Designing a minibinder against an Xcc1710-like domain

The surface the binder covers has three parts: an extended N-terminal segment, a short strand, and one face of a helix near the C-terminus. It belongs to the target, an Xcc1710-like domain-containing protein from Pseudomonadota. All structures and binding effects described here are computed, not measured.

Target sequence: MKLHLDSTAGQYAFTSYGDGYVLVNGQRHERNLLVLPDRLQPDWLIGGFEDLTGAHFEALLQFAPDLVLLGTGSRLRFPQPGLYAGLMTRGIGVEIMDLGAACRTFNFLSAEGRRVAAALII

Starting binder, 84 residues: GPKIEVEIFYEREGVSKEGNPFTIYSLDVTLDDREFIALVKVEYVEDEDGNKYEDAALMNMSDELTEDELEDVMDAIGEYLEAQ

Predicted starting complex, target first:
């Protein structure tokens, strides 16, 4: 079958990932990154997983996501559920996964038309 | 020539706003020793005249590829998916 490049897909997508980095539309990022289909926000979190607070999750509301994917880096780690309870009570799901899973899930859900936010710890 | 390998990592079926069935493929693509994630949407379209065709769109791919590399990768993906 013959593929064409979708010229209307001018949204952000992950094109690769590895140890300590992701590529978004071919561009390398090595610091914590928030990605939505139409937005890219470096340093949404300063520091690592242990520095997550409820305020970091509450700040995601400004981007009006339907779903948040928290990418916890090289291994799966679970924040205290109370930190993101404010999102859940507003009907915004929060899924916790490692970096690679977050990148692939973001691409898939975004391609389905979902307004997903990938909040990545890198 | 370049060595291109393609593998399905994940796929999911859906229906477009126009009512057309589609499949989205998340693919692992290796070009020589470089690894990429590709997303391809295959939509099965029926036009107003009743003609049926596949609309296969590459939704995202690395800007690092040259035009020739991109064409080679797209050809390899198309051949791979048709053989599935």
């Amino acid at each position: 079958m013959k593929l064409h490049l979708d010229s209307t897909a001018g949204q952000y997508a992950f094109t690769s990932y590895g140890d300590g980095y992701v590529l978004v539309n071919g561009q390398r990022h090595e610091r914590n990154l928030l990605v939505l289909p139409d937005r890219l926000q470096p340093d949404w979190l300063i520091g690592g997983f242990e520095d997550l607070t409820g305020a970091h999750f509450e700040a995601l509301l400004q981007f009006a996501p339907d779903l948040v994917l928290l990418g916890t880096g090289s291994r799966l780690r679970f924040p205290q559920p109370g930190l993101y309870a404010g999102l859940m009570t507003r009907g915004i799901g929060v899924e916790i996964m490692d970096l690679g899973a977050a990148c692939r899930t973001f691409n898939f859900l975004s391609a389905e038309g979902r307004r997903v936010a990938a909040a990545l710890i890198i | 020539g370049p060595k291109i390998e393609v593998e399905i990592f994940y796929e999911r079926e859906g229906v477009s706003k126009e009512g057309n069935p589609f499949t989205i493929y998340s693919l692992d693509v290796t070009l020589d020793d470089r690894e990429f994630i590709a997303l391809v949407k295959v939509e099965y379209v029926e036009d107003e005249d009743g003609n049926k065709y596949e609309d296969a769109a590459l939704m995202n791919m690395s800007d690092e590829l040259t035009e020739d590399e991109l064409e080679d990768v797209m050809d390899a993906i198309g051949e791979y998916l048709e053989a599935q």

Each mutant carries one binder substitution and is compared with the current lead, the best design so far, beginning with the starting binder.

1. Binder N60, in strand 4, rests against target A13. Suppose N60→L were present: would predicted binding be poorer? Result: Yes, poorer, so N60 stays. Leucine contacts target T15 instead, and this partly polar spot may suit a small amide better than a hydrocarbon.

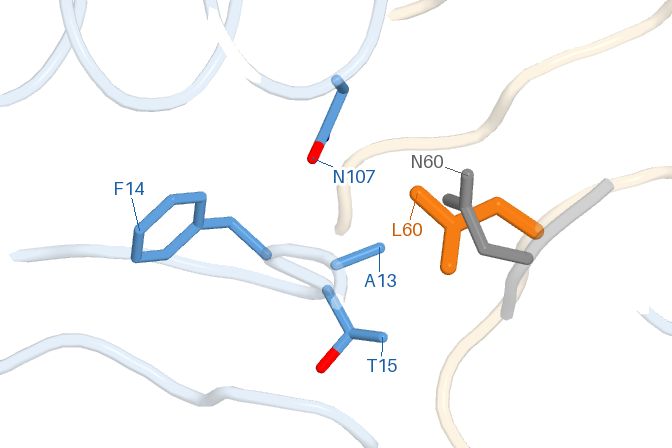
N60→L, with the old side chain gray, the new one orange, and target A13, F14, T15 and N107 blue. Dashes in these pictures mark polar contacts in a single prediction; only those that persist from model to model count as bonds in the text.

2. M74, in the binder's helix, lies against target L3, H4 and L5. Is M74→Y worth synthesizing for tighter binding? Result: No, it is predicted to bind worse. Tyrosine keeps only L5, although binder A57 gains target D6. A rigid ring probably follows this segment less well than flexible methionine.

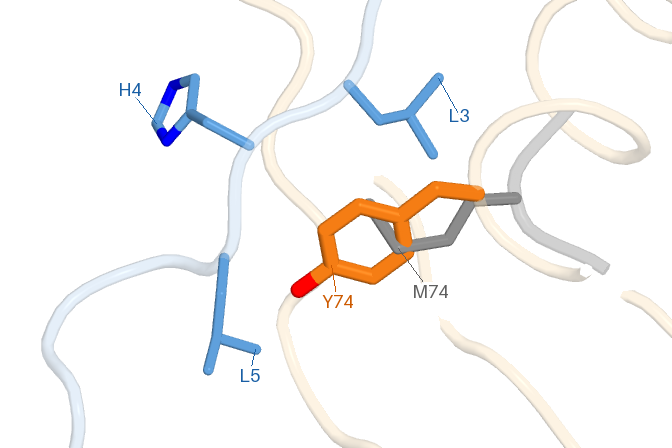
M74→Y beside target L3, H4 and L5.

3. Binder M61, in strand 4, only grazes target T15. Where does M61→W stand relative to the current lead? Result: Ahead in predicted binding, and it is carried forward. Tryptophan packs against target L5, as binder L70 now does, while binder L39 gains target F108. The large ring plausibly completes a hydrophobic cluster around L5.

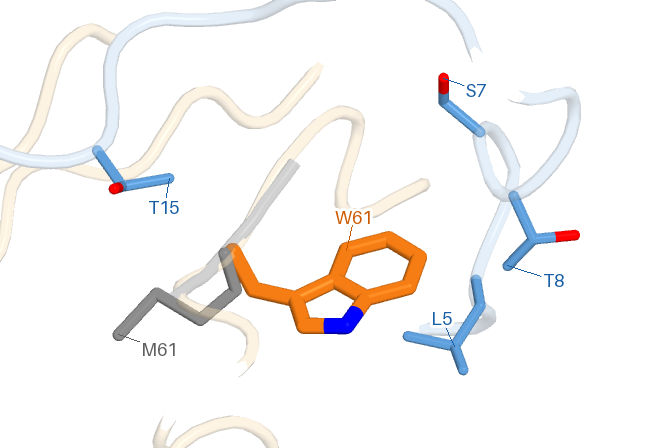
M61→W with target L5, S7, T8 and T15.

4. Binder R12, in strand 1, leans on target F108. Is R12→Y tolerated without loss of affinity? Result: No, predicted affinity falls sharply. Tyrosine touches target F108 and E112 and hydrogen-bonds to the latter, but binder I24 and L39 lose F108, and binder I37 loses target R104. In this setting, the ring seems to gain contacts at its neighbors' expense.

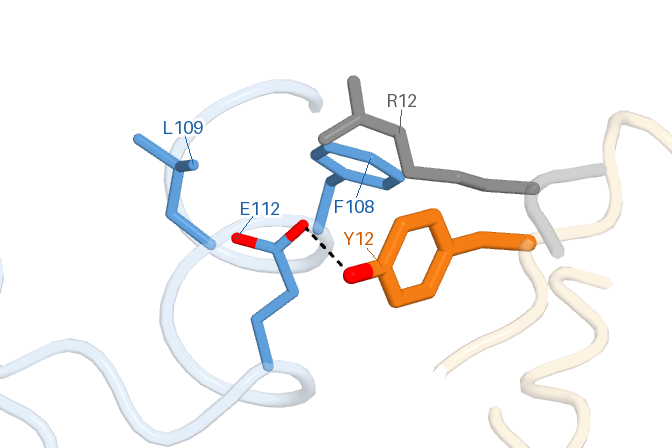
R12→Y with target F108, L109 and E112.

5. Binder L27, in strand 2, has marginal contact with target R104. What effect does L27→W have on affinity? Result: Computed affinity decreases greatly. Tryptophan finds no lasting partner on the target, and binder I37 and L39 lose target R104 and F108, respectively. Its bulk may disturb the sheet that positions them.

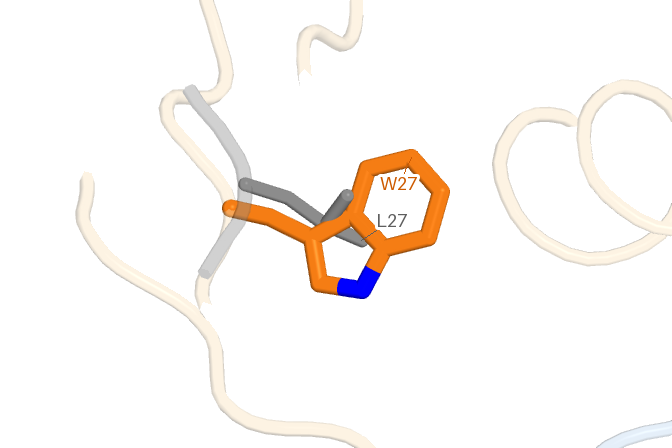
L27→W, with no target residue near enough to be drawn.

6. Binder L39, in strand 3, contacts target N107 and F108. Suppose it carried L39→D: would the design be a poorer binder? Result: No, it is predicted to be a far better one, and becomes the current lead. The binder shifts, with aspartate against target R104. Binder F22 gains target A111 and E112, and binder M59 gains N107. Meanwhile binder F9 and D28 leave R104, and binder Y10 leaves F108. Attraction between carboxylate and arginine probably favors the new placement.

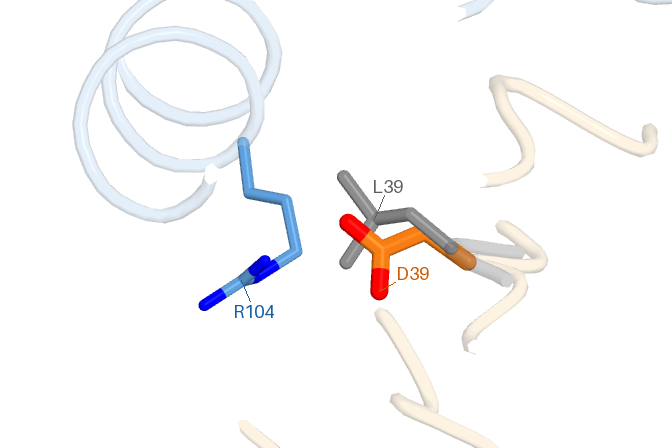
L39→D near target R104, with the old binder superimposed on the new pose.

7. Binder I24, in strand 2, sits against target F108. Is I24→V worth making if the goal is tighter binding? Result: No, it is expected to bind far worse. The mutant cannot be placed reliably on the target, so its contacts are unknown. Valine is one carbon smaller and may fall short of the aromatic ring.

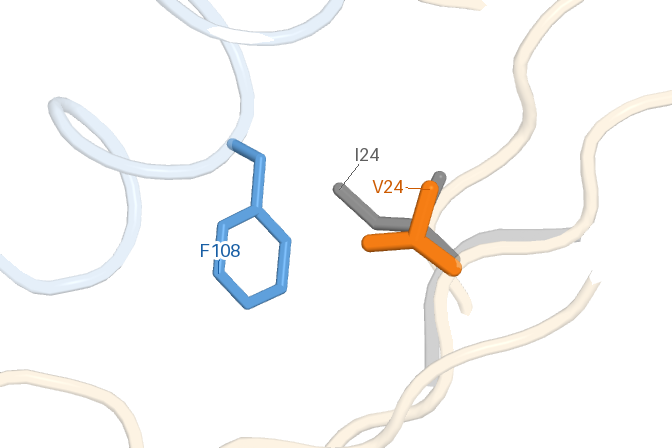
I24→V overlaid on the earlier pose, beside target F108.

8. Binder M59, in strand 4, spans target D6 and N107. Where does M59→N stand against the current lead? Result: Far behind in modelled binding. Asparagine hydrogen-bonds to the D6 backbone but misses N107. The binder moves: its F9, Y10 and D28 engage target R104, its F22 loses target A111 and E112, and its A57 loses D6. Methionine's reach may help hold the favored orientation.

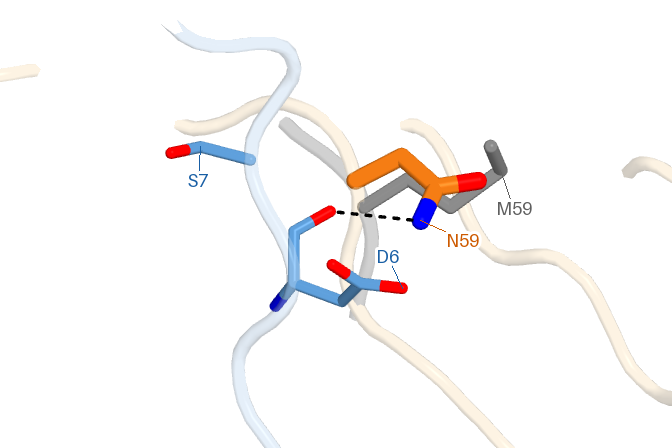
M59→N with target D6 and S7, the old binder superimposed on the new pose.

9. Binder A57, in strand 4, touches target D6. Can A57→G be tolerated with affinity intact? Result: No, the predicted loss is large. No dependable bound arrangement emerges. Glycine removes a methyl contact and may loosen the strand that pairs with the target's N-terminal segment.

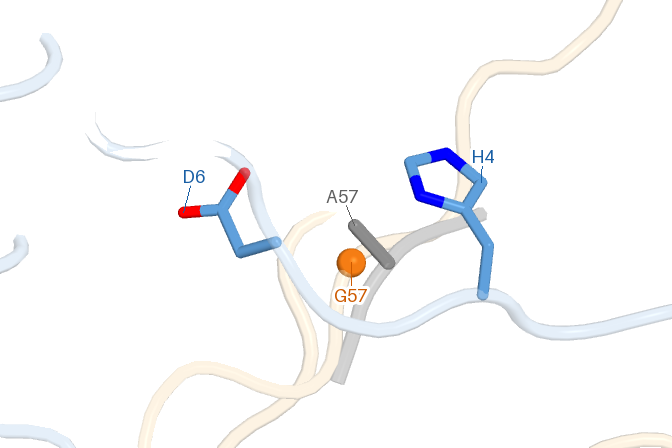
A57→G overlaid on the earlier pose, with target H4 and D6.

10. S62, in a binder loop, rests on target Y17. How does S62→G affect affinity? Result: Predicted affinity drops steeply. The binder's position becomes uncertain. Losing the contact with the ring and making the loop more flexible could both contribute.

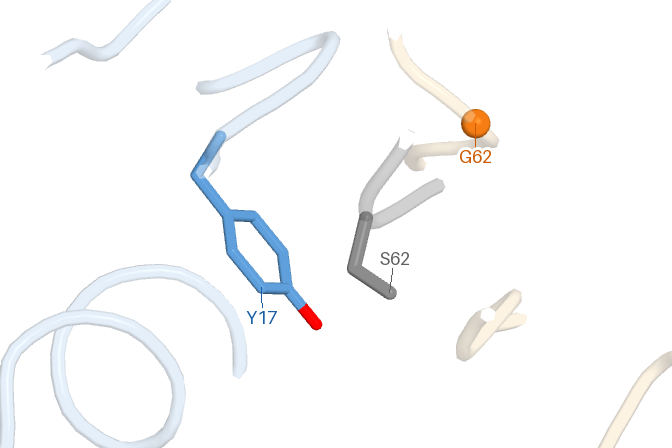
S62→G overlaid on the earlier pose, beside target Y17.

11. Binder V15, in strand 1, brushes target A111 and E112. Suppose V15→Y were present: would binding suffer? Result: No, it is predicted to be about as good as before, and the current lead keeps valine. Tyrosine also just skims those residues, suggesting that the extra bulk lies outside the interface.

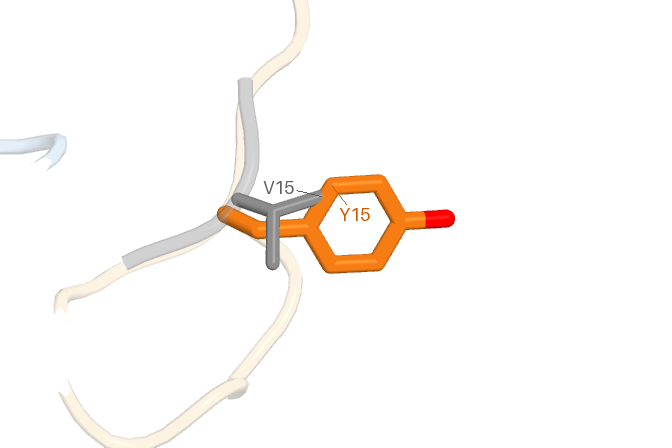
V15→Y, with no target residue close enough to show.

12. Binder A56, in strand 4, nestles against target M1 and L3 and shares a backbone hydrogen bond with target H4. Is A56→E worth synthesizing to tighten binding? Result: No, computed binding is far worse. There is no trustworthy model of this complex, but a long, charged side chain probably fits badly between two hydrophobic residues.

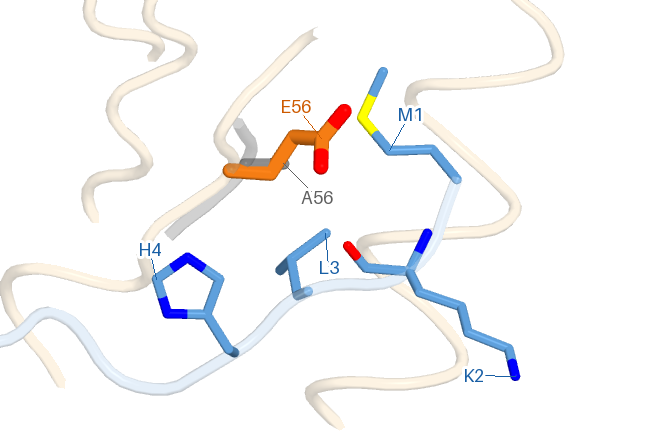
A56→E overlaid on the earlier pose, with target M1, K2, L3 and H4.

13. G78, in the binder's helix, lightly touches target M1 and L3. Where does G78→M fall relative to the current lead? Result: Far behind in predicted binding. Its placement is unresolved. Having no side chain here may be what leaves room for the target's N-terminus beside the helix.

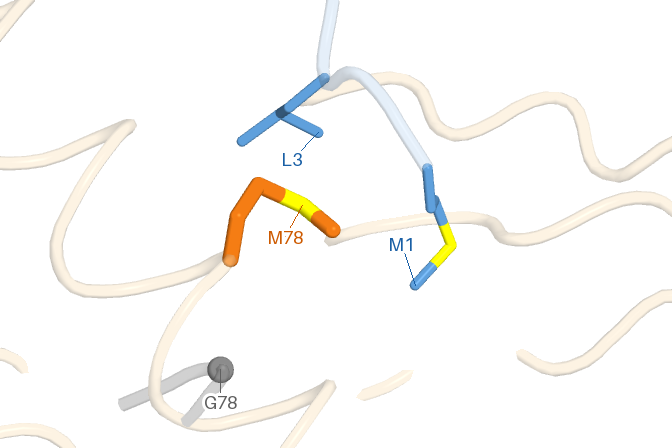
G78→M with target M1 and L3.

14. Binder E13, in strand 1, makes glancing contact with target F108 and E112. Is E13→G tolerated without loss of affinity? Result: No, modelled affinity is lower. Glycine only grazes E112, while binder K17 gains target G113 and binder D39 gains F108. These contacts do not explain the loss, though glycine may destabilize the strand.

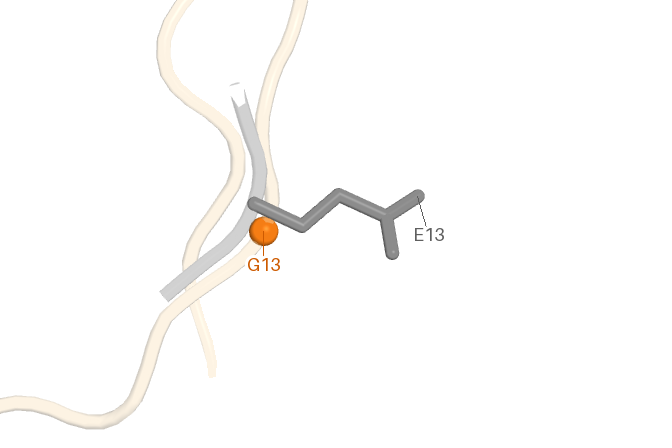
E13→G, with no target residue near enough to appear.

15. Binder R12 still rests on target F108, now in a design carrying D39. What effect does R12→Y have on affinity here? Result: Predicted affinity increases, and the substitution joins the current lead. Tyrosine again contacts target F108 and E112 and hydrogen-bonds to E112. This time no contacts are lost elsewhere; binder K17 gains target G113 and D39 gains F108. Only L39→D separates this design from mutant 4, so the shifted pose probably accommodates the ring better.

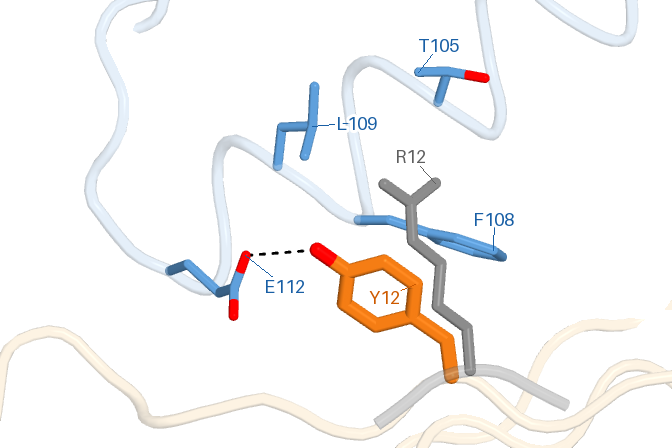
R12→Y with target T105, F108, L109 and E112.

16. E64, in a binder loop, lies against target Y21 and forms a salt bridge with target R28. Suppose E64→I were present: would binding be poorer? Result: Yes, far poorer in the prediction. Isoleucine holds no stable target contact, and the binder shifts. Its F9 and D28 engage target R104 and its I37 pairs with target T15, but its K17 loses target Q11 and G113 and its F22 loses target A111. The salt bridge likely anchors the favored pose.

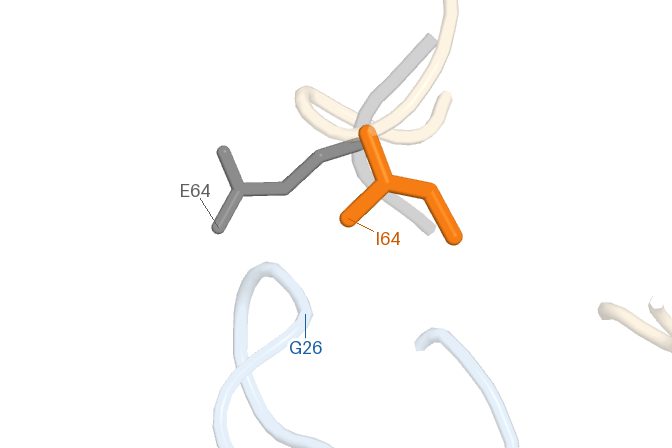
E64→I near target G26, with the old binder superimposed on the new pose.

17. Binder N60 now contacts target T15. Is N60→K worth making for tighter binding? Result: No, it is expected to bind far worse. No reliable pose is found. Since leucine also fared worse here, the site may prefer a compact, neutral, polar side chain.

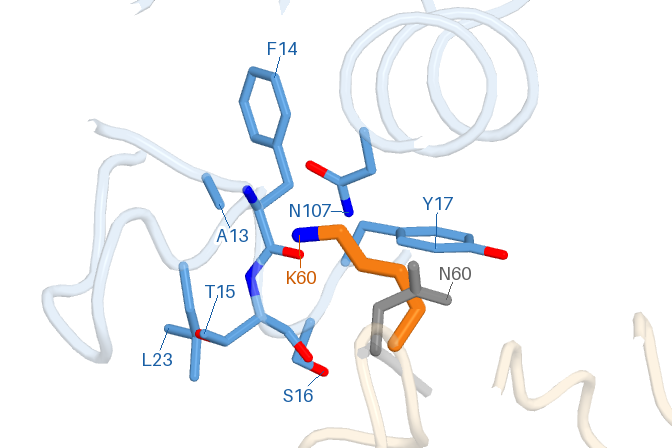
N60→K overlaid on the earlier pose, with target A13 through Y17, L23 and N107.

18. K17, in a binder loop, hydrogen-bonds to target Q11 and touches target G113. Where does K17→Y stand against the current lead? Result: Far behind in computed binding. The bound geometry is too uncertain to read. A stiff ring perhaps cannot reach Q11 as lysine's flexible, amine-tipped chain does.

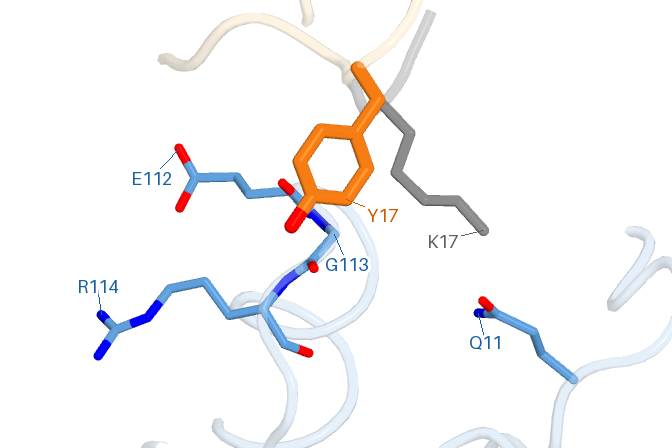
K17→Y overlaid on the earlier pose, with target Q11, E112, G113 and R114.

19. Binder M74 still covers target L3, H4 and L5. Is M74→Y tolerated in the current lead? Result: No, much of the predicted affinity is lost. The mutant has no convincing position on the target. Together with mutant 2, this suggests that tyrosine fits this site poorly in either background.

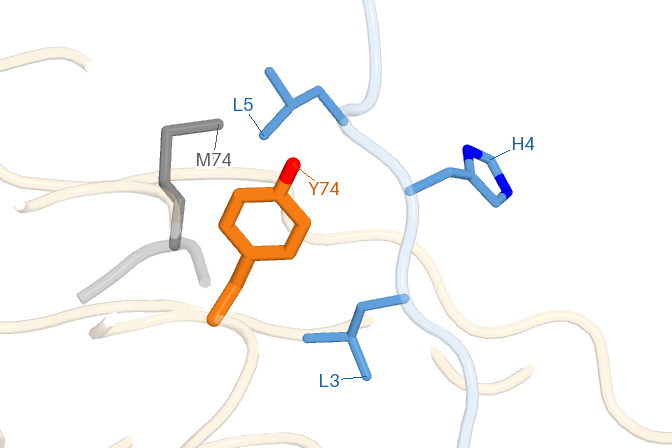
M74→Y next to target L3, H4 and L5.

The best design overall is mutant 15, which combines M61→W, L39→D and R12→Y. It is predicted to bind far better than the starting binder, and its interface is modelled with confidence.

Final sequence: GPKIEVEIFYEYEGVSKEGNPFTIYSLDVTLDDREFIADVKVEYVEDEDGNKYEDAALMNWSDELTEDELEDVMDAIGEYLEAQ

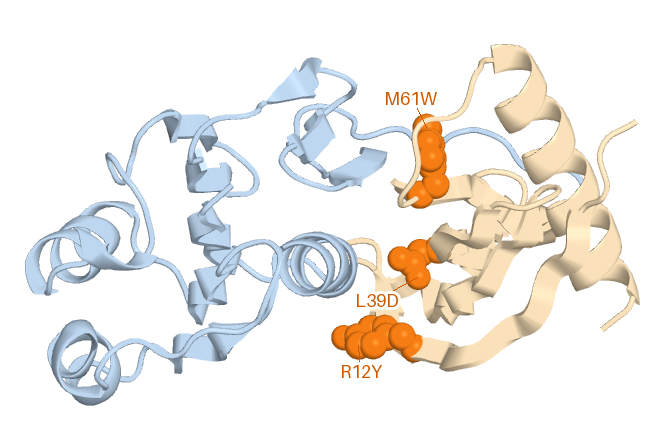
The final complex, with the target pale blue, the binder pale orange, and the side chains that differ from the start as orange spheres.

Along the target's N-terminal segment, the predictions favor backbone pairing supported by hydrophobic packing. Binder A56 and L58 hydrogen-bond to the backbone at target H4 and D6, while aromatic W61 and flexible M74 on the binder cover target L5. Small residues are favored at binder positions 56 and 78, beside target M1 and L3.

At the target's strands, they favor a largely polar edge. Binder W61 pairs through its backbone with target T15 and Y17, flanked by compact N60 and S62, and the binder's acidic E64 meets target R28.

On the target's helix, they favor an acid at binder position 39, which forms a salt bridge with target R104 in the final model. Binder I24 and M59 provide hydrophobic reach to target F108 and N107, and binder F22 covers target A111 and E112, although it is untested by substitution. Tyrosine at binder position 12 helps alongside D39 but hurts alongside L39. Nearby, binder K17 offers a flexible hydrogen-bond donor to target Q11.

The predictions disfavor glycine at binder positions 13, 57 and 62, shorter side chains at 24 and 59, and added bulk at 27, 56 and 78. They also argue against tyrosine at 17 or 74, leucine or lysine at 60, and a hydrophobic replacement for the acid at 64.